The surface that the binder covered was mostly helical. It took in the amino-terminal region of the target, a DNA-binding transcriptional regulator of the MarR family from Bacillota, and ran along the helices near its carboxyl end. A 93-residue minibinder lay against this surface, chiefly through its long first helix, the loop after its second helix and the start of its third.

Target sequence: MQWIALYYLGIQEHTNQKELSSRMNIKESTVARLVDRLERDGLVVRQRSEEDRRVYNLLLTKKGNEYRKELLPEGEKFNEIVSSNITEKEMQTFMTVLDKMINNIRYYRIKKESEK

Starting binder sequence: SPLAGLSPVSRRDVWTVGIASRAIQLAKELARAVYKDAGKSPEETEEVAEAIDDQAETLDPTLLVKAFELLGIAMEAFRTGDPDILRPLIEAR

In silico complex, binder last:
């Protein structure tokens, strides 16, 4: 999850915890702990928004951006090997199928609860 | 599209990260289902999901490998109905 957070913060400016939580599809409390660890390691900082000082933006530090750039080639090499002949439409469909599978398991749990 | 300004390589990375994230979330839902079916408490059920998040907490840019590894473990636990398959994830915390 730390790599996913660094990746998203590197491609999108002015990301807050709620937005990062949404993009990563995890609880805000989980993102808060993840960001605390990244901040402790000097990779991320919280900065108040100029537009709304009640909001904290999450920013890569110089160290955090250097780490992301150092790690990107390894990830790109792996991803190229495993997905080189997969179209963007196929990738989108795969993500949609995974979302449906997630929802199917959530529904299974809800239905089983109601059958008790 | 937020991907329109990205290189073909960067767009591929965004898709692959999205798949890894979803595979981790599916593993968490399967693990929750295994624990609920075994009669574990709501607290224990959330603990196993958090254990999966902790295992996925890495700077490794080949996260898809870890994500599918975790999904495989959760799918095996769900297939067998055996919560003990998930116990090492909790113990590693």
């Amino acid at each position: 999850m730390q790599w996913i957070a660094l990746y998203y913060l590197g491609i999108q400016e002015h990301t807050n915890q709620k937005e990062l939580s949404s993009r990563m599809n995890i609880k805000e409390s989980t993102v808060a702990r993840l960001v605390d660890r990244l901040e402790r390691d000097g990779l991320v900082v919280r900065q108040r928004s100029e537009e709304d000082r009640r909001v904290y933006n999450l920013l890569l530090t110089k160290k955090g951006n250097e780490y992301r750039k150092e790690l990107l080639p390894e990830g790109e090499k792996f991803n190229e090997i495993v997905s080189s002949n997969i179209t963007e439409k196929e990738m989108q469909t795969f993500m949609t199928v995974l979302d449906k599978m997630i929802n199917n398991i959530r529904y299974y749990r809800i239905k089983k609860e109601s059958e008790k | 599209s937020p991907l329109a300004g990205l290189s073909p390589v960067s767009r591929r990375d965004v898709w692959t990260v999205g798949i890894a994230s979803r595979a981790i979330q599916l593993a968490k839902e399967l693990a929750r289902a295994v624990y609920k079916d075994a009669g574990k408490s709501p607290e224990e059920t959330e603990e196993v999901a958090e254990a999966i998040d902790d295992q996925a907490e890495t700077l490794d840019p080949t996260l898809l490998v870890k994500a599918f590894e975790l999904l495989g473990i959760a799918m095996e636990a769900f297939r067998t109905g055996d919560p003990d398959i998930l116990r090492p994830l909790i113990e590693a915390r």

All structures and effects on binding were computed with a model rather than measured. Each round made one or more replacements in the working design, the best binder up to that point, and was judged against it.

In round 1, the predicted outcome of W15L for engagement of the target was an improvement. In the binder's first helix, W15 had rested against target M91, Q92 and M95. Leucine kept these neighbours and also reached target E88. An aliphatic side chain probably fitted this methionine-rich patch more comfortably than the broad, rigid indole. W15L entered the working design.

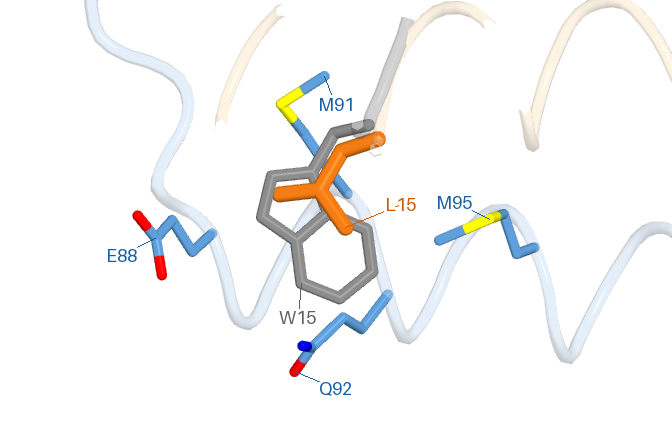
W15L beside target E88, M91, Q92 and M95, with the old side chain gray, the new one orange and target residues blue. Only one of the repeated predictions is pictured each time, with dashes for its possible hydrogen bonds; the text follows the consensus of the predictions, so the two can differ.

The L6I and R32M variant of round 2 showed no gain and no loss in predicted binding. Binder L6, in a loop, had leaned on target I11, which isoleucine only grazed. In the first helix, methionine preserved the contact of binder R32 with target R109 while removing a close pairing of positive charges. The effects may have been small or may have cancelled, and neither replacement was kept.

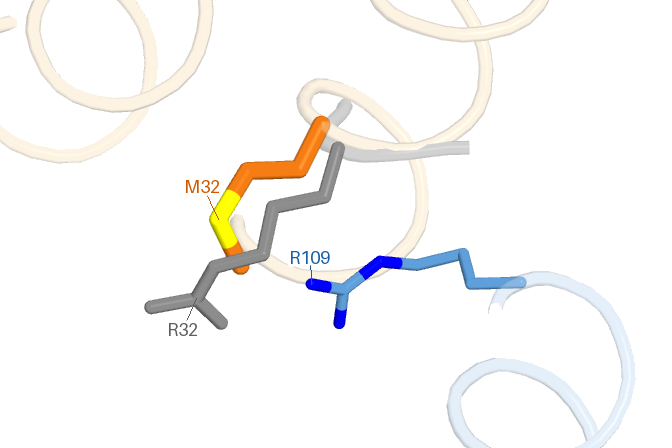
R32M beside target R109.

In round 3, S21L and E57D together raised predicted affinity. Binder S21, in the first helix, had hydrogen-bonded to the backbone of target M24, and leucine exchanged that bond for nonpolar contact with target I4 and M24. In the loop after the second helix, aspartate retained the salt bridge from binder position 57 to target R37 and added contact and a hydrogen bond with target Q2. Either change could have supplied the gain, and both were carried forward.

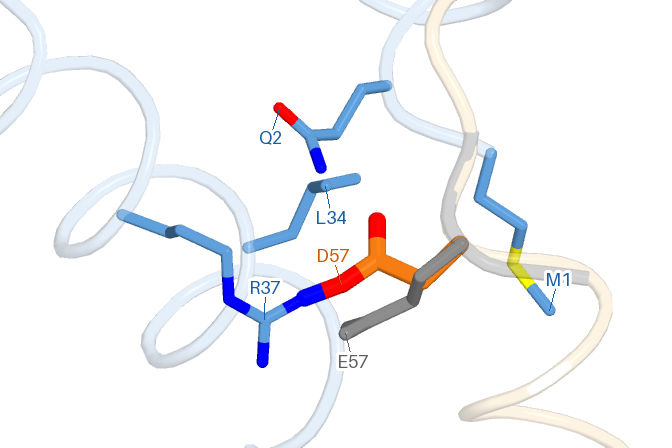
E57D among target M1, Q2, L34 and R37.

Round 4 tried L15M, and the computed outcome for engagement was no change. Methionine touched target E88, M91 and M95, as leucine did in the working design, and also met target Q92. Binder V17 gained contact with target Y7. The patch around binder position 15 seemed to accept either aliphatic side chain, so leucine stayed.

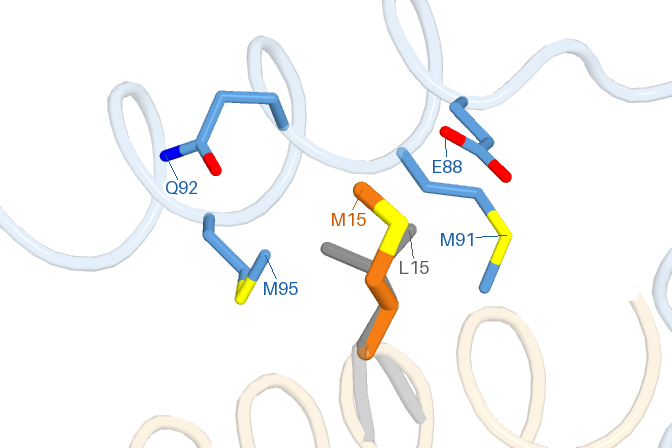
L15M beside target E88, M91, Q92 and M95.

The A56V, D57W and P61L variant of round 5 was predicted to bind worse and was dropped. At the end of the binder's second helix, valine kept the backbone hydrogen bond to target M1. In the following loop, tryptophan lay against target M1, L34 and R37 and made backbone bonds to M1 and Q2, but gave up the salt bridge to R37. Leucine at binder position 61 kept target W3 and G75 and exchanged L71 and E74 for Y7.

Binder T58, although unchanged, lost its backbone hydrogen bonds to target Q2 and W3. Such bonds need precise geometry, so the loop had probably shifted, though no single replacement could be blamed.

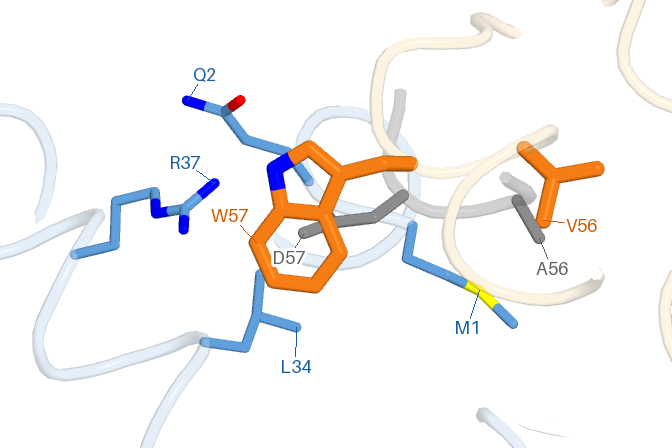
D57W and A56V near target M1, Q2, L34 and R37.

In round 6, R32Q left predicted affinity essentially unchanged. Glutamine stayed against target R109 and replaced the like-charge pairing with a hydrogen bond. The chemistry looked favorable, but water may already have screened the repulsion and would compete for the new bond. The working design retained R32.

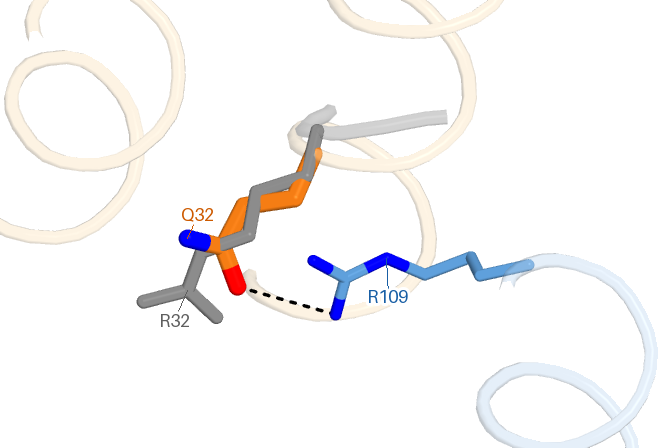
R32Q beside target R109.

For R12E and F68I in round 7, the predicted outcome was a loss of engagement. From the first helix, binder R12 had formed a salt bridge with target E80 and hydrogen bonds to target S83 and the backbone of S83 and I86. Glutamate kept only a hydrogen bond to S83, as expected of a side chain that cannot donate to backbone carbonyls or pair with another acid.

In the third helix, isoleucine lost the contact that binder F68 had made with target F94. Binder R11 and L15 also slipped from target E88 and M95, respectively. The charge reversal was a plausible cause, but it was not tested alone. Both replacements were discarded.

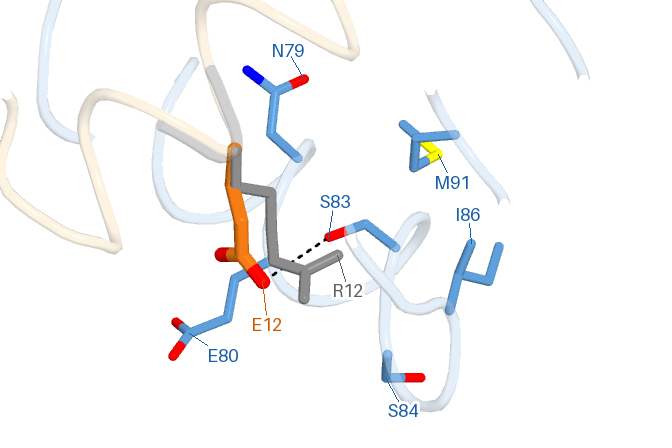
R12E with target E80, S83, I86 and neighbouring residues.

The D37E variant of round 8 neither gained nor lost in modelled binding. Binder D37, late in the first helix, had made a hydrogen bond to target Y108 and a salt bridge to target K112. The longer glutamate scarcely met either, and binder A33 lost contact with target Y108 and R109. These losses carried no evident cost, suggesting that this edge of the interface contributed little. D37 remained.

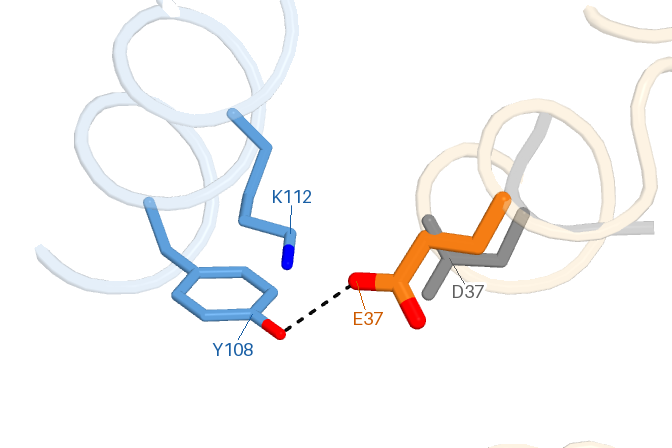
D37E near target Y108 and K112.

In round 9, V17F raised the binder's computed affinity. Valine, in the first helix, had touched target I4 and Y8, whereas phenylalanine lay against target W3, I4 and Y7. Its neighbours adjusted: binder S10 and D13 made side-chain hydrogen bonds to target Y7, the former in place of a backbone bond, and binder V14 moved from target Y7 to Y8. The ring probably filled the space among the target's aromatic residues better than valine had. V17F was carried forward.

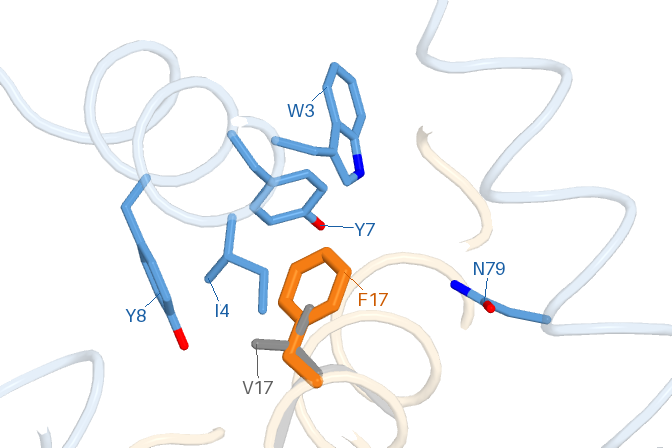
V17F among target W3, I4, Y7, Y8 and N79.

The outcome of V14L in round 10 was no change in predicted engagement. Valine in the first helix had touched only target Y8, and leucine extended to Y7 and I11 as well. Binder L6 gained contact with target I11, but binder S10 lost its hydrogen bond to target Y7. The extra packing may have been offset by that loss, and V14 was retained.

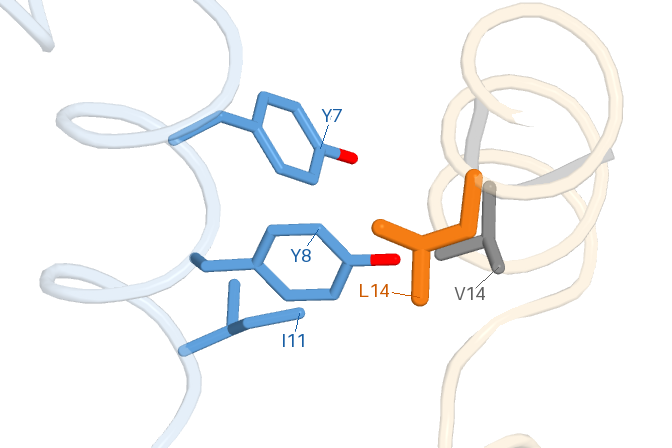
V14L beside target Y7, Y8 and I11.

The R12L, F17W and L59M variant of round 11 bound worse in the model and was set aside. Leucine at binder position 12 touched target N79, E80 and M91, but could not reproduce arginine's hydrogen bonds to target S83 and I86. Tryptophan kept the partners of binder F17 and added target G75 and N79. In the binder's loop, M59 left target L43 and gained W3, L6 and L71.

Binder S10 and D13 also lost their hydrogen bonds to target Y7, and binder L63 lost touch with target M1. Wider packing apparently failed to repay the missing polar bonds, although crowding by the tryptophan was also possible.

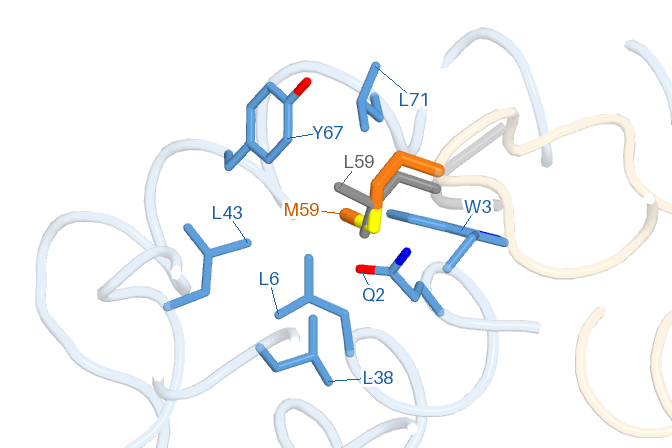
L59M among target Q2, W3, L6, L43, Y67 and L71.

Round 12 combined F17Y, K36E and L63I, which raised predicted affinity. Tyrosine preserved the ring contacts with target W3, I4 and Y7 and added hydrogen bonds to target W3 and N79. Late in the first helix, binder K36 had paired with target E113. Glutamate instead formed a salt bridge with target R109 and a backbone hydrogen bond with target K116, while sitting near the like charge of E113. In the third helix, isoleucine kept target I4 but lost M1.

A hydroxyl that found partners without disturbing the ring's packing offered an attractive explanation, but the new charge pairing or the isoleucine may also have helped. All three replacements joined the working design.

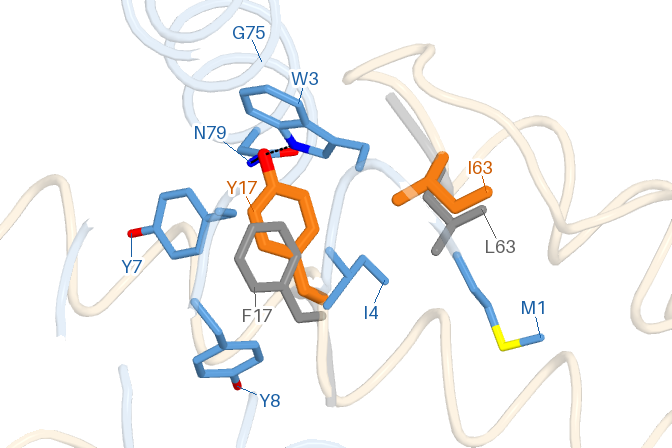
F17Y and L63I with target M1, W3, I4, Y7 and N79.

In round 13, the computed outcome of L26M was unchanged engagement. Methionine, in the first helix, kept leucine's contacts with target M101 and I102 and reached I105, while binder F68 lost contact with target F94. This nonpolar stretch appeared to be served adequately by either side chain, and L26 stayed.

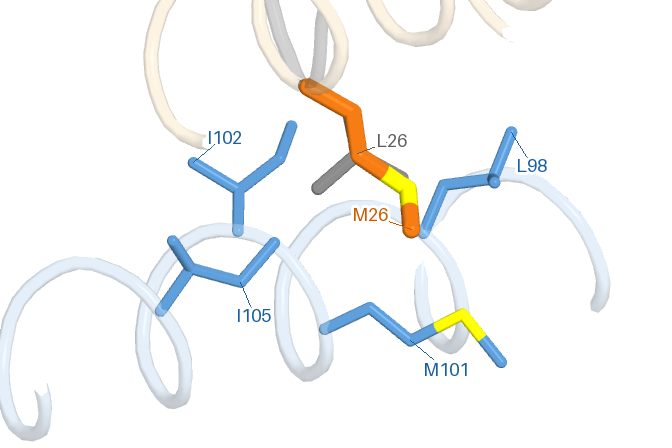
L26M beside target L98, M101, I102 and I105.

The L59R variant of round 14 brought no predicted gain or loss. Binder L59 had lain against target Q2, L43 and Y67. Arginine gave up L43, hydrogen-bonded to Q2 and formed a salt bridge with target D41. The cost of drawing a charged group out of water may have balanced these new bonds. The replacement was not kept.

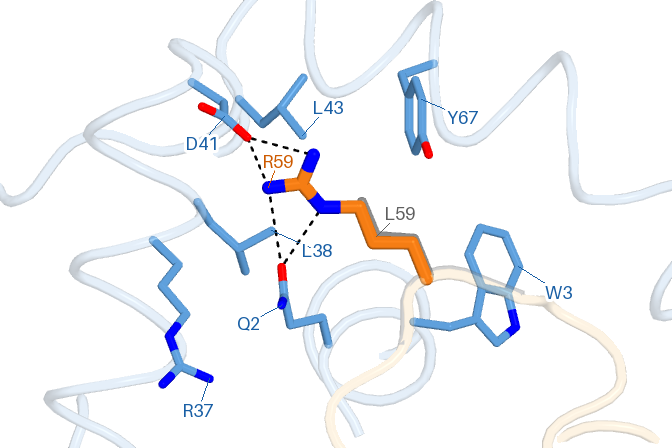
L59R among target Q2, D41, L43, Y67 and nearby residues.

In round 15, D13Y, L15R and R32G, all in the first helix, lowered predicted affinity. Tyrosine removed the like-charge pairing with target E76 and bonded to its backbone, but lost the aspartate's hydrogen bond to target N79 and contact with target Y7. Arginine gained a salt bridge to target E88 while placing a charge beside the nonpolar M91 and M95. Glycine all but lost contact with target R109.

Binder R12 also lost a hydrogen bond to target S83, and binder V9 and R11 packed less closely. A partly buried charge, a bulky ring or a helix loosened by glycine could each have contributed. None was retained.

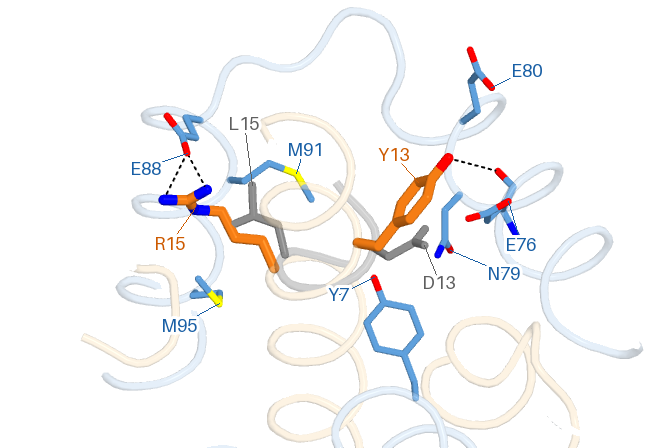
D13Y and L15R near target Y7, E76, N79, E88, M91 and M95.

For L64F in round 16, the predicted outcome was no change in engagement. Leucine in the third helix had rested on target F78, and phenylalanine reached target V82 as well. Binder Y17 also drew against target N79. The contacts did not explain why the added packing brought no benefit, and L64 remained.

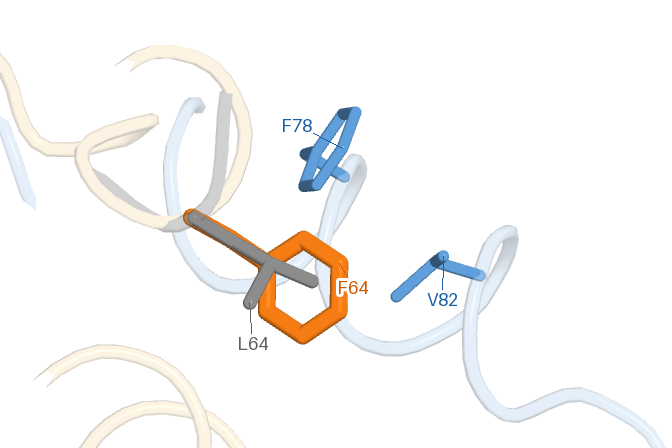
L64F beside target F78 and V82.

The D54R variant of round 17 was expected to bind neither better nor worse. Binder D54, in the second helix, had only brushed target R37, and arginine found no lasting partner, although binder D57 gained a salt bridge to target R33. The position probably lay too far from the interface to matter much. D54 was retained.

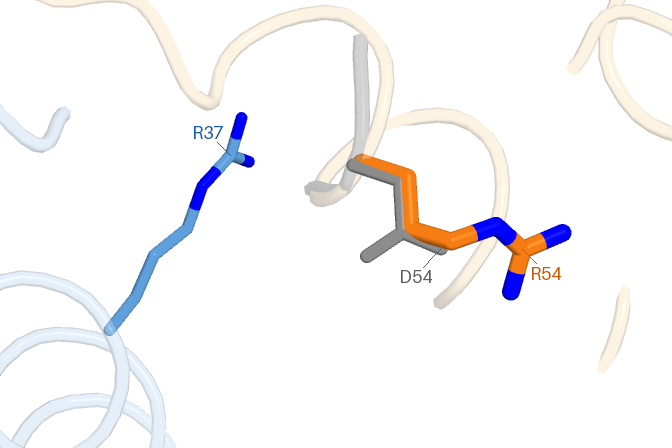
D54R near target R37.

In round 18, R11Y and R32Q kept predicted affinity about the same. Early in the first helix, tyrosine exchanged the salt bridge with target E88 for a hydrogen bond to the backbone of target I86 and packing against T87, E88 and M91. Glutamine again hydrogen-bonded to target R109. Binder A4 and L6 picked up target R23, while binder V9 and S10 lost their links to target E76 and Y7. The exchanges seemed to balance, and neither replacement was adopted.

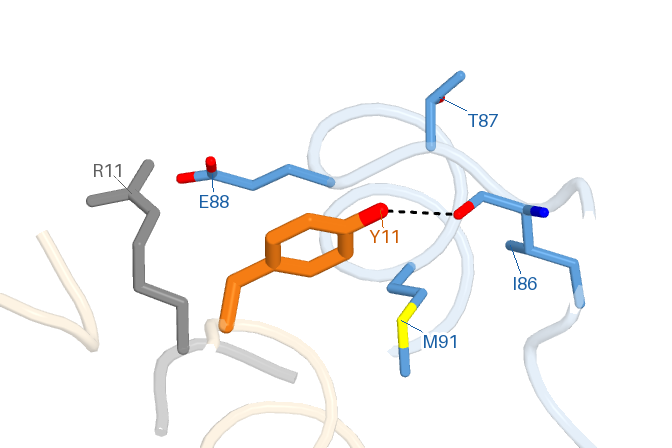
R11Y beside target I86, T87, E88 and M91.

The best design overall was therefore the one from round 12, which differed from the start by W15L, V17Y, S21L, K36E, E57D and L63I. It ranked far above the starting binder in predicted binding, and its interface was modelled with confidence.

Final binder sequence: SPLAGLSPVSRRDVLTYGIALRAIQLAKELARAVYEDAGKSPEETEEVAEAIDDQADTLDPTILVKAFELLGIAMEAFRTGDPDILRPLIEAR

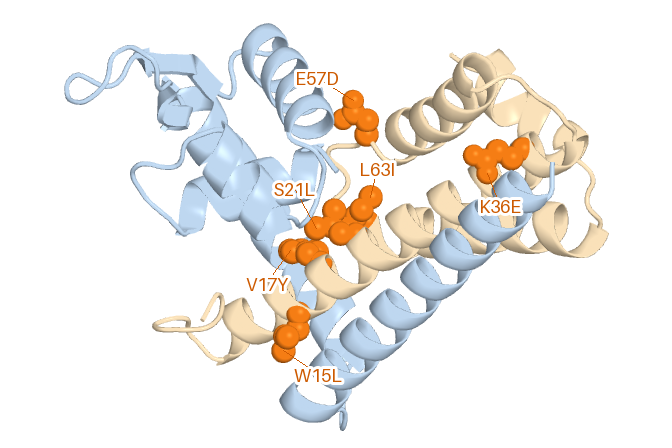
The whole final complex, with the target pale blue, the binder pale orange and side chains that differ from the start as orange spheres.

Taken together, the predictions favored a first helix with nonpolar side chains matched in shape to the target. Binder position 15 did best with leucine or methionine against target M91 and M95. Position 17 favored an aromatic ring among target W3, I4 and Y7: phenylalanine helped on its own, tyrosine added hydrogen bonds within an improved combination, and tryptophan appeared only in a poorer one. Leucine at binder position 21, facing target I4 and M24, glutamate at 36, facing target R109, and isoleucine at 63 in the third helix were supported only in combination.

The predictions also favored keeping the polar anchors. These were binder R12 against target E80, S83 and I86, and a loop with a short acid at position 57 near target R37, proline at 61, and the T58 backbone paired with target Q2 and W3. Combinations that removed R12, put bulky residues into that loop, or brought charge to position 15 along with tyrosine at 13 and glycine at 32 ranked worse and were the ones to avoid. Little was predicted to come from extending side chains at binder positions 14, 26 and 64, or from changing charges at 11, 32, 54 and 59.